# Fitting a minibinder to the helical surface of FliJ

The surface this binder covers is a long helical face of the flagellar protein FliJ from Sulfitobacter, where patches of leucine, alanine and valine lie among glutamines and charged side chains. The binder is a helical miniprotein of 75 residues. All structures and all gains or losses in binding described here are computed, and none is measured.

Target sequence: MSNLNELRELEAITKAKYDQQQQSFRRIQSEENRLRAELRKLDEMLLSSNNTDVRIGEMRAIGADVIWQGWVGRSKTELNLKLAQVLAIKEQQLQQVRQAFGKLQVAQQLITETNDDQRKKKGQSRLELAMDTALHRVKSD

Starting binder sequence: MLSRRIRRAFQRQDRVMRRLSRRRNRAIAGALSLAQRIASLSDEEFDREIERIKSDLPPELIAPLRELYRSVKSS

Here is the predicted structure of the unmutated complex.
Amino acid sequence: MSNLNELRELEAITKAKYDQQQQSFRRIQSEENRLRAELRKLDEMLLSSNNTDVRIGEMRAIGADVIWQGWVGRSKTELNLKLAQVLAIKEQQLQQVRQAFGKLQVAQQLITETNDDQRKKKGQSRLELAMDTALHRVKSD
Amino acid sequence: MLSRRIRRAFQRQDRVMRRLSRRRNRAIAGALSLAQRIASLSDEEFDREIERIKSDLPPELIAPLRELYRSVKSS
Repeated sequence: MSNLNELRELEAITKAKYDQQQQSFRRIQSEENRLRAELRKLDEMLLSSNNTDVRIGEMRAIGADVIWQGWVGRSKTELNLKLAQVLAIKEQQLQQVRQAFGKLQVAQQLITETNDDQRKKKGQSRLELAMDTALHRVKSD
Repeated sequence: MLSRRIRRAFQRQDRVMRRLSRRRNRAIAGALSLAQRIASLSDEEFDREIERIKSDLPPELIAPLRELYRSVKSS
């Protein structure tokens, strides 16, 4: 009973750490999603520009299309660099989540083994009592 | 007893995770270094760097590096 209570407390501590690590992981996932959304906006802007009419032709005549394309290209490169960096951090945090989960699993396995040991000992005690009862009946006879 | 059993179990888990983490951590560092140097790489150099790290990283991390290289070349 005392050992099982200590294992339950260990399980609670390791669960709390796992939840904390999962929360940190979710925050980096949100940043990933934000960057991907910004990249999609740039792609949509490029698609809209390529489908436009006389106004684009006027921009080309004064060189504004080249300047605009340069801004989009540099912005896309910067976002892809940030995304690569965020994904590397996400992978490192995933390793930390897996480590915390592994410790939670160890605590849960120790609880299972302790319960199994107690069940085995209970079964042996019941068998010994049954054997003692049978022996007393035989002696009376 | 319980403290020793817990300590041993966590030590086994830590040894396994450290072994896996060392290889993956080197690959992560390689990926970050690659991302920072990507503008200075030829196609051959980029392919070589990707091949060096891709077996230790999930494809999810490799694909953004390819997208980054593509965007640099299209600029």

In the starting model, the binder's first helix runs from target Leu7, Leu10 and Leu110, past Gly102 and Gln95, to Ala88 and Gln85. Its third helix lies against the target between Asn80 and Lys90. Each round alters the parent sequence, meaning the best design so far, and is compared with it.

## Along the binder's first and third helices

What does Q13Y do to the starting design? Predicted affinity decreases. Binder Gln13, in the first helix, rests against target Gly102, whereas the tyrosine variant cannot be placed on the target with confidence. Glycine lets a neighbouring helix come close, so there may be too little room for an aromatic ring.

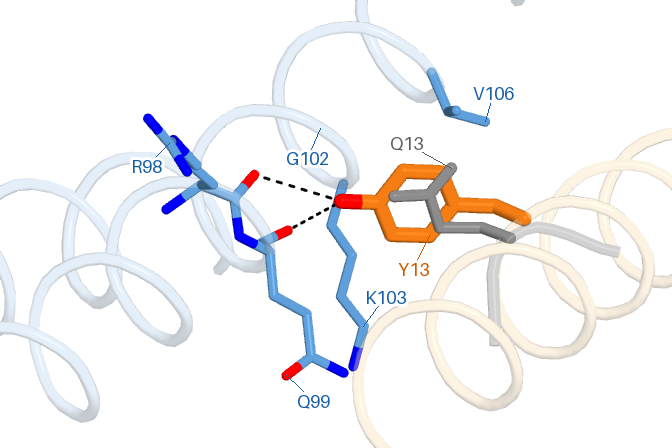
Q13Y is shown near target Gln99, Gly102 and Val106, with the old side chain in gray, the new one in orange and target residues in blue. In every panel, a dashed line is a polar contact in that particular model; a bond that most other predictions lack is treated as absent in the text.

How does the pair I6L/A35W fare? It scores below the parent sequence. Binder Ile6 packs against target Leu7 and Leu10, while Ala35, far along the same helix, only grazes target Leu81 and Ala84. With both replaced, no reliable binding arrangement emerges. Altered branching or the bulk of tryptophan could be responsible, and this round cannot separate them.

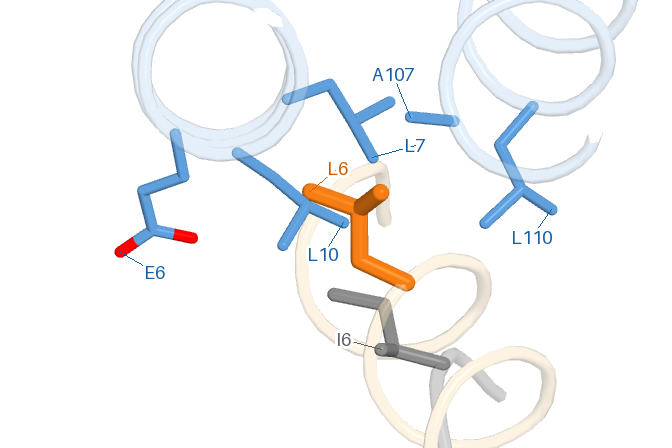
I6L is shown by target Leu7, Leu10 and Leu110, with the variant laid onto the earlier design's pose.

What follows from L68P, in the third helix? The change is predicted to weaken binding. Binder Leu68 lies against target Asn80 and Leu81, and with proline the binder's placement becomes uncertain. Proline has less reach and lacks the backbone hydrogen that a helix uses for bonding, so it may disturb both the packing and the helix.

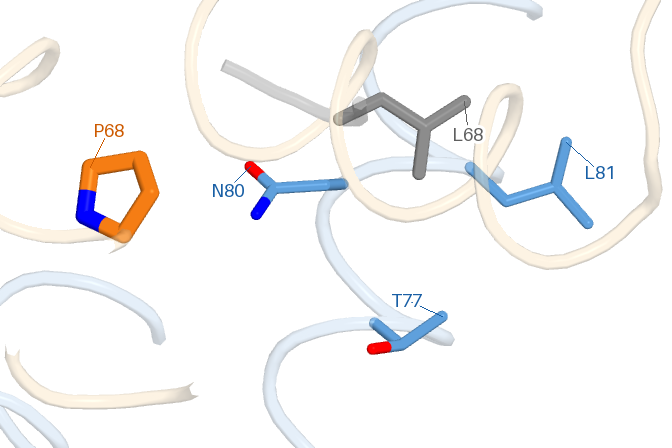
L68P is overlaid on the earlier pose beside target Thr77, Asn80 and Leu81.

How does Q13E compare with the parent sequence? Its predicted affinity is lower. Glutamate is close in size to the glutamine that sits on target Gly102, yet the variant has no dependable docked position. One possible reason is the cost of partly burying a charge against a residue that cannot balance it.

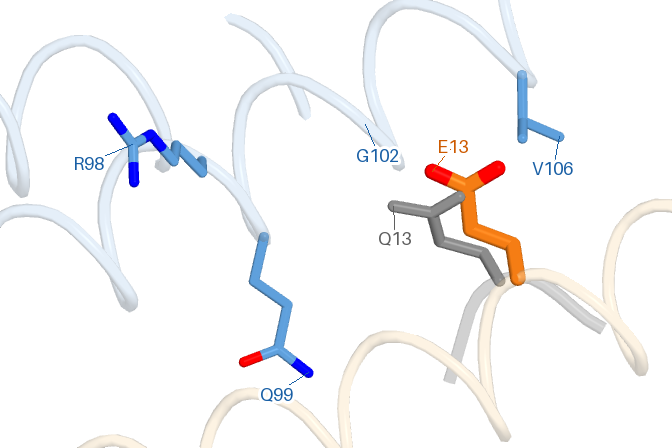
Q13E is overlaid on the earlier pose near target Arg98, Gln99, Gly102 and Val106.

What happens with I6L alone? Predicted affinity decreases. The fit of binder Ile6 against target Leu7 and Leu10 gives way to an uncertain complex. Leucine and isoleucine differ in branching rather than size, which suggests that shape matters here. This change could account for the earlier I6L/A35W result, leaving the effect of tryptophan unknown.

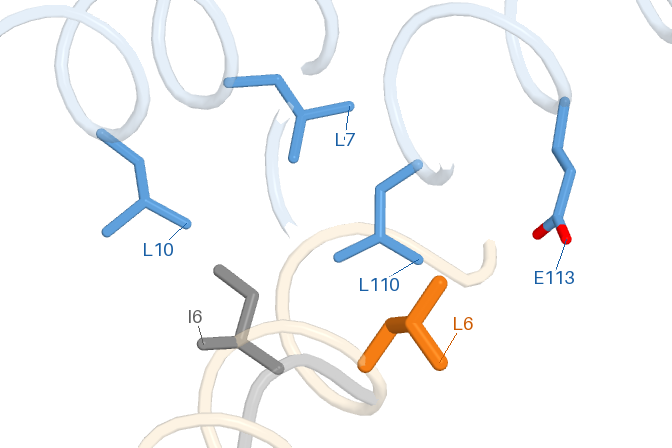
I6L, laid onto the earlier pose, appears with target Leu7, Leu10, Leu110 and Glu113.

Where does L32F stand? It scores below the parent sequence. Binder Leu32, in the first helix, fits against target Gln85 and Ala88, but the phenylalanine variant yields no trustworthy placement. A broad, rigid ring may suit this spot less well than an aliphatic side chain.

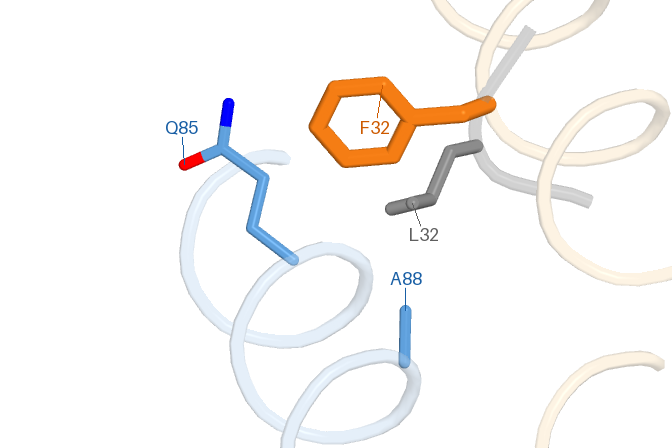
L32F is shown beside target Gln85 and Ala88.

What is the effect of R5A? Binding is predicted to weaken. Binder Arg5, early in the first helix, lays its long side chain on target Leu110 and forms a salt bridge with Glu113. Alanine offers neither the length nor the charge, which plausibly explains why this variant's position on the target is unresolved.

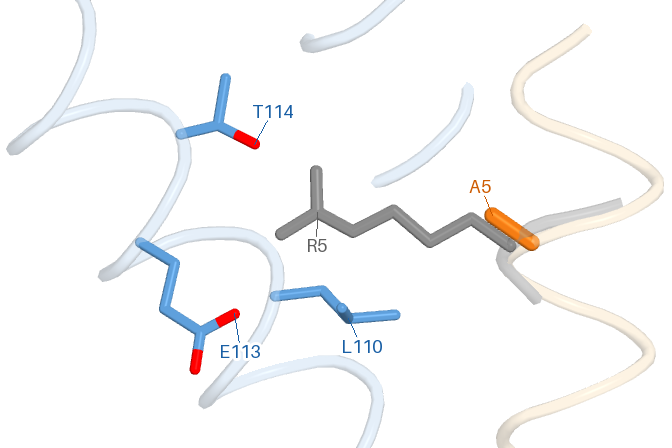
R5A is shown with target Leu110, Glu113 and Thr114.

What comes of A35R/L61M, with one change in each of these helices? Predicted affinity is lower. In the parent sequence, binder Ala35 brushes target Leu81 and Ala84, and binder Leu61 sits on target Leu87 and Ala88. The variant has no convincing bound arrangement. A charge near nonpolar residues or a more flexible replacement for leucine could each be costly, but neither is tested alone.

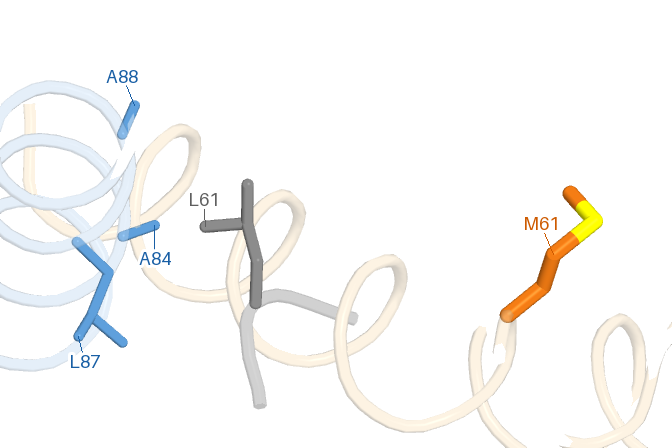
L61M is overlaid on the earlier pose next to target Ala84, Leu87 and Ala88.

And L2N/L32F? This pair scores below the parent sequence. Binder Leu2, in the opening loop, contacts target Asn3, Glu6 and Leu7, and binder Leu32 contacts target Gln85 and Ala88. The variant's contacts are too uncertain to describe. Since L32F lowers predicted affinity on its own, the round says little about asparagine.

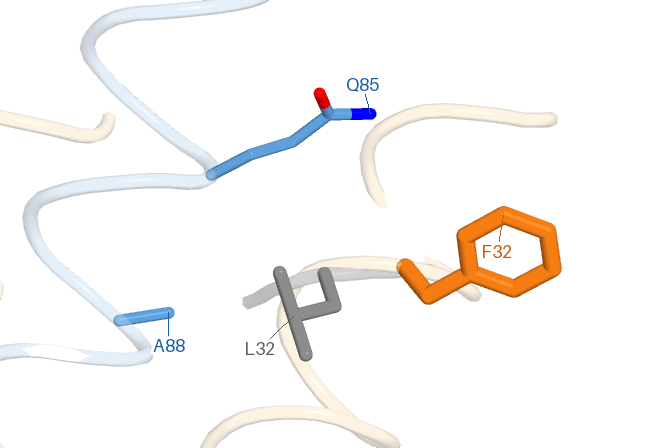
L32F, laid onto the earlier pose, appears beside target Gln85 and Ala88.

What does reversing a charge with R5E do? It is predicted to weaken binding. Where binder Arg5 pairs with target Glu113 and covers Leu110, glutamate would bring two negative charges together, and the model settles on no reliable complex. Repulsion may contribute, although the alanine result suggests that losing arginine is enough.

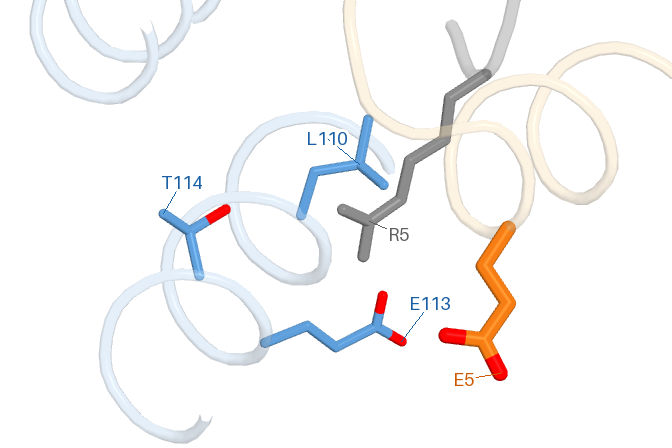
R5E is overlaid on the earlier pose near target Leu110, Glu113 and Thr114.

How does the design respond to Q13D? Predicted affinity decreases. A short, charged aspartate replaces the glutamine over target Gly102, and the binder's position is again in doubt. Tyrosine, glutamate and aspartate all score below glutamine, suggesting a preference for a neutral, flexible side chain of moderate size. The starting design is still the parent sequence.

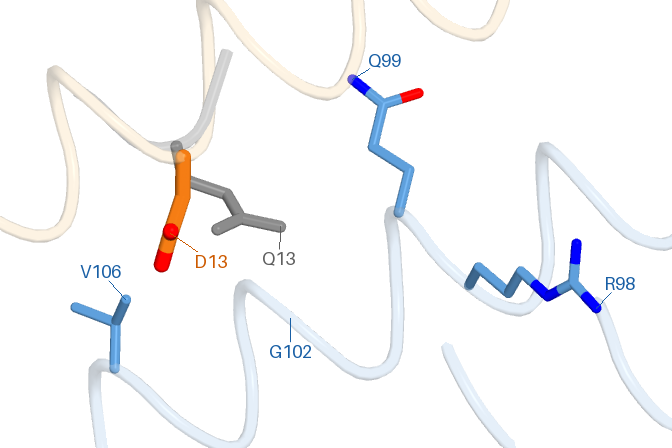
Q13D is overlaid on the earlier pose with target Arg98, Gln99, Gly102 and Val106.

## Around target Ala84 and Leu87, and the binder's loops

What does shortening an acid with E60D do? Predicted affinity increases, and the change is carried forward. Binder Glu60, in the third helix, forms a salt bridge with target Lys90 but also lies near the negative charge of target Glu32. Asp60 has neither interaction and makes only light contact with target Arg36 and Leu87. Relief of repulsion may outweigh the lost bridge, though these sparse contacts do not fully explain the gain.

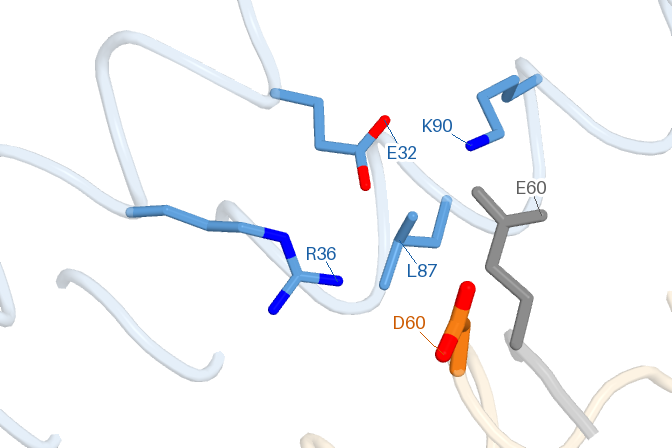
E60D is shown among target Glu32, Arg36, Leu87 and Lys90.

How does A35I fare on this new parent sequence? It scores above it and is kept. Binder Ala35 only skims target Leu81, whereas Ile35 packs against target Ala84 and Gln85, probably filling space that a methyl group leaves open. Elsewhere, binder Ser21 gains a hydrogen bond to target Gln95. There are losses too: binder Arg5 leaves target Leu110, Arg24 gives up its salt bridge with target Glu91, and Leu32 no longer meets target Gln85. A single change can thus redistribute contacts along a whole helix.

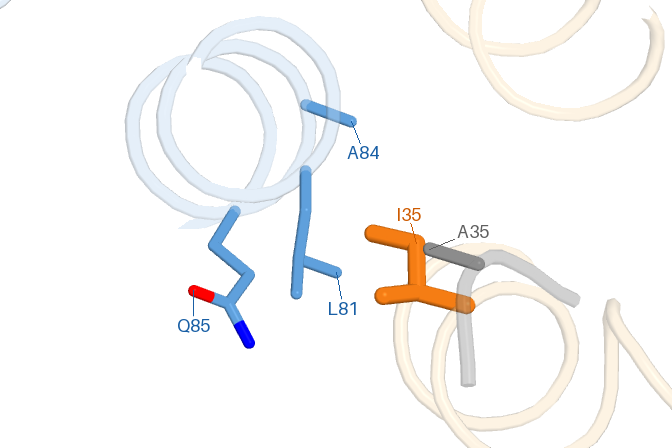
A35I is shown beside target Leu81, Ala84 and Gln85.

What happens when L2F/P64A is added? Predicted affinity is far higher, and both changes join the parent sequence. In the binder's opening loop, Leu2 touches target Asn3 and Leu7, while Phe2 rests on target Leu10. In the third helix, Pro64 contacts target Leu83 and Leu87, while Ala64 sits against target Ala84. Binder Asp60 also gains a salt bridge with target Arg36.

The aromatic ring may cover the target's leucine patch more effectively, and alanine may allow a more regular helix than proline does. Because the changes arrive together, neither can be given the credit alone.

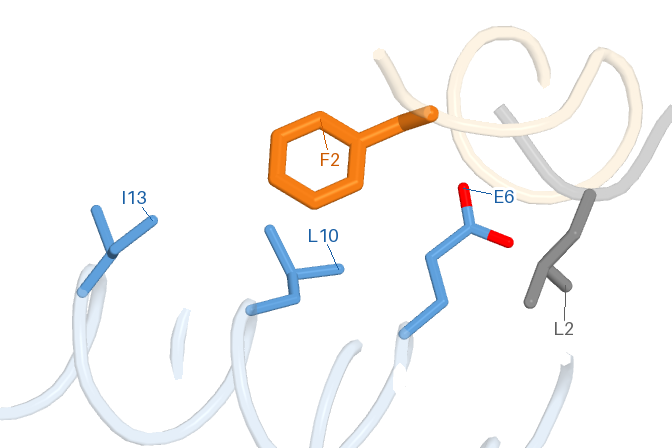
L2F is shown near target Glu6, Leu10 and Ile13, with the old binder laid onto the new pose.

What is the result of P58L/V72A? Predicted affinity decreases sharply. Binder Pro58, in the loop before the third helix, packs against target Glu91, and binder Val72, late in that helix, just reaches target Thr77. Neither replacement holds a consistent contact. The binder shifts, and its distant Phe10 loses touch with target Thr14. Proline's rigidity may help position the third helix, but V72A could share the blame.

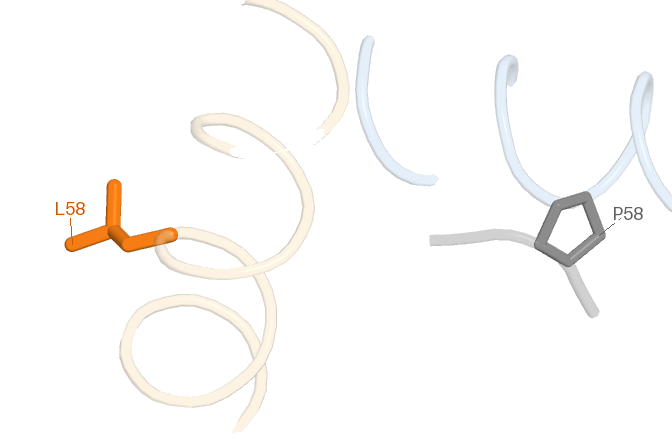
P58L is shown with the old binder laid onto the new pose and no target residue close enough to draw.

## The middle of the interface and the binder's second helix

Does S21N/I38A alter the prediction? Predicted affinity is about the same, so the parent sequence stays. In the first helix, binder Ser21 hydrogen-bonds to target Gln95, and Asn21 packs against that residue instead. Neither Ile38 nor Ala38 has a steady partner on the target. Binder Phe2 and Ile6 gain packing with target Ile13 and Leu10 respectively, and binder Arg5 gains a hydrogen bond to target Thr114. Extra contacts in a model need not bring stronger predicted binding.

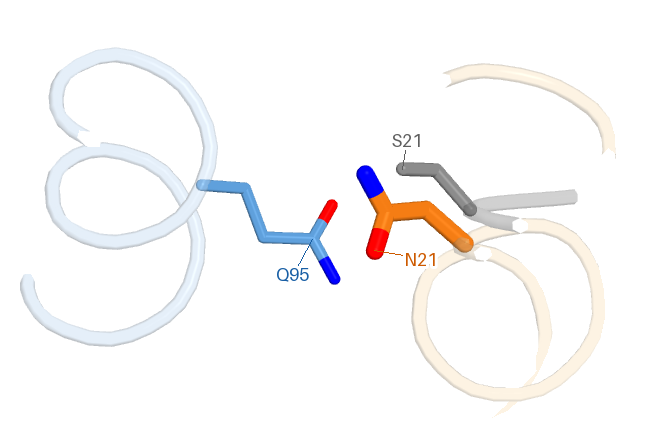
S21N is shown beside target Gln95.

What about D47E, in the second helix? It scores roughly level with the parent sequence and is not kept. Neither acid makes lasting contact with the target, and the charge is preserved, which fits the neutral result. A hydrogen bond appears between binder Asp14 and target Gln99, without an evident benefit.

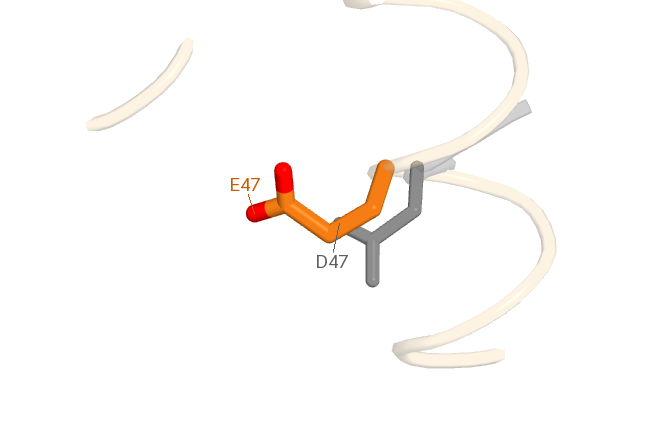
D47E is shown with no target residue near enough to draw.

## The target-facing side of the first helix

How does L32R compare? It scores far below the parent sequence. Binder Leu32 sits on target Ala88, whereas Arg32 finds no stable partner. The binder moves, and its Arg24 comes away from target Gln95. An alanine surface offers nothing to offset a buried charge. Together with the earlier phenylalanine result, this suggests that the site favors a medium-sized aliphatic side chain.

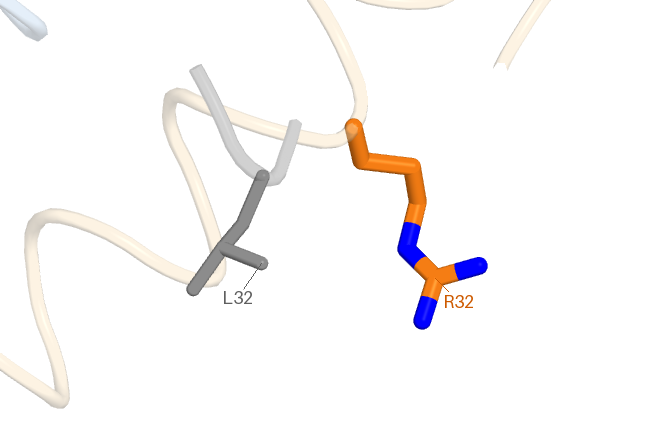
L32R is shown with the old binder laid onto the new pose and no target residue within drawing range.

What do the changes F10R/D14S do together? They are predicted to weaken binding greatly. Binder Phe10 nestles among target Leu10, Thr14, Lys103 and Val106, and binder Asp14 forms a salt bridge with that same lysine. Neither Arg10 nor Ser14 keeps a steady contact, and binder Phe2 loses its hold on target Leu10. Removing a ring from a largely nonpolar site and removing the lysine's partner could both matter, and their shares cannot be separated.

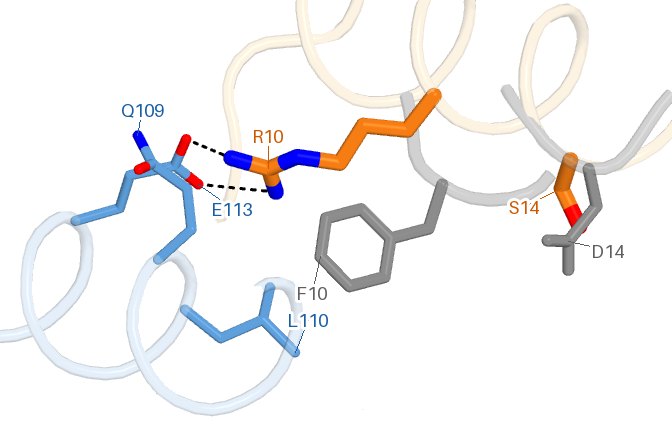
F10R/D14S is shown with target Gln109, Leu110 and Glu113, the old binder being laid onto the new pose.

## The whole interface

The best design carries L2F/A35I/E60D/P64A. Its predicted affinity is far higher than that of the starting design, and its interface is modelled with confidence.

Final binder sequence: MFSRRIRRAFQRQDRVMRRLSRRRNRAIAGALSLIQRIASLSDEEFDREIERIKSDLPPDLIAALRELYRSVKSS

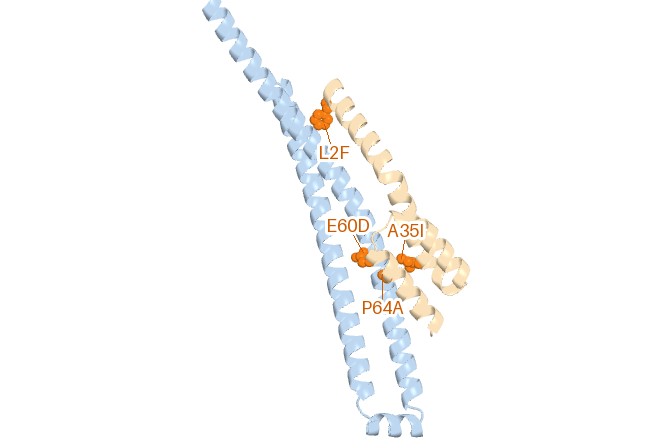
The whole final complex is shown with the target in pale blue, the binder in pale orange and the side chains that differ from the start as orange spheres.

The predictions favor nonpolar packing at both ends of this surface. At one end, binder Phe2 and Phe10 place aromatic rings on target Leu10, with Phe10 also reaching target Thr14, Lys103 and Val106, while the branched Ile6 covers target Leu7. At the other, the binder's aliphatic Leu32, Ile35, Leu61 and Leu68 and its small Ala64 cover the target from Asn80 to Ala88. The support for Phe2 and Ala64 applies to them as a pair.

Polar positions call for matching partners. The favored design has a positive Arg5 for target Glu113, an acidic Asp14 for target Lys103 and a short acidic Asp60 for target Arg36, although target Glu32 is still nearby. Neutral Gln13 is preferred over target Gly102. Binder positions 21, 38 and 47 tolerate the changes tried.

The predictions argue most strongly against arginine at binder position 32, against F10R/D14S and against P58L/V72A. They also disfavor tyrosine or an acid at 13, leucine at 6, phenylalanine at 32, proline at 68 and the loss of Arg5, though those variants of the starting design give uncertain structures, so the reasons are tentative. Overall, they favor regular helices that set well-fitted nonpolar side chains on the target's leucines and alanines, with charges placed where an opposite charge can meet them.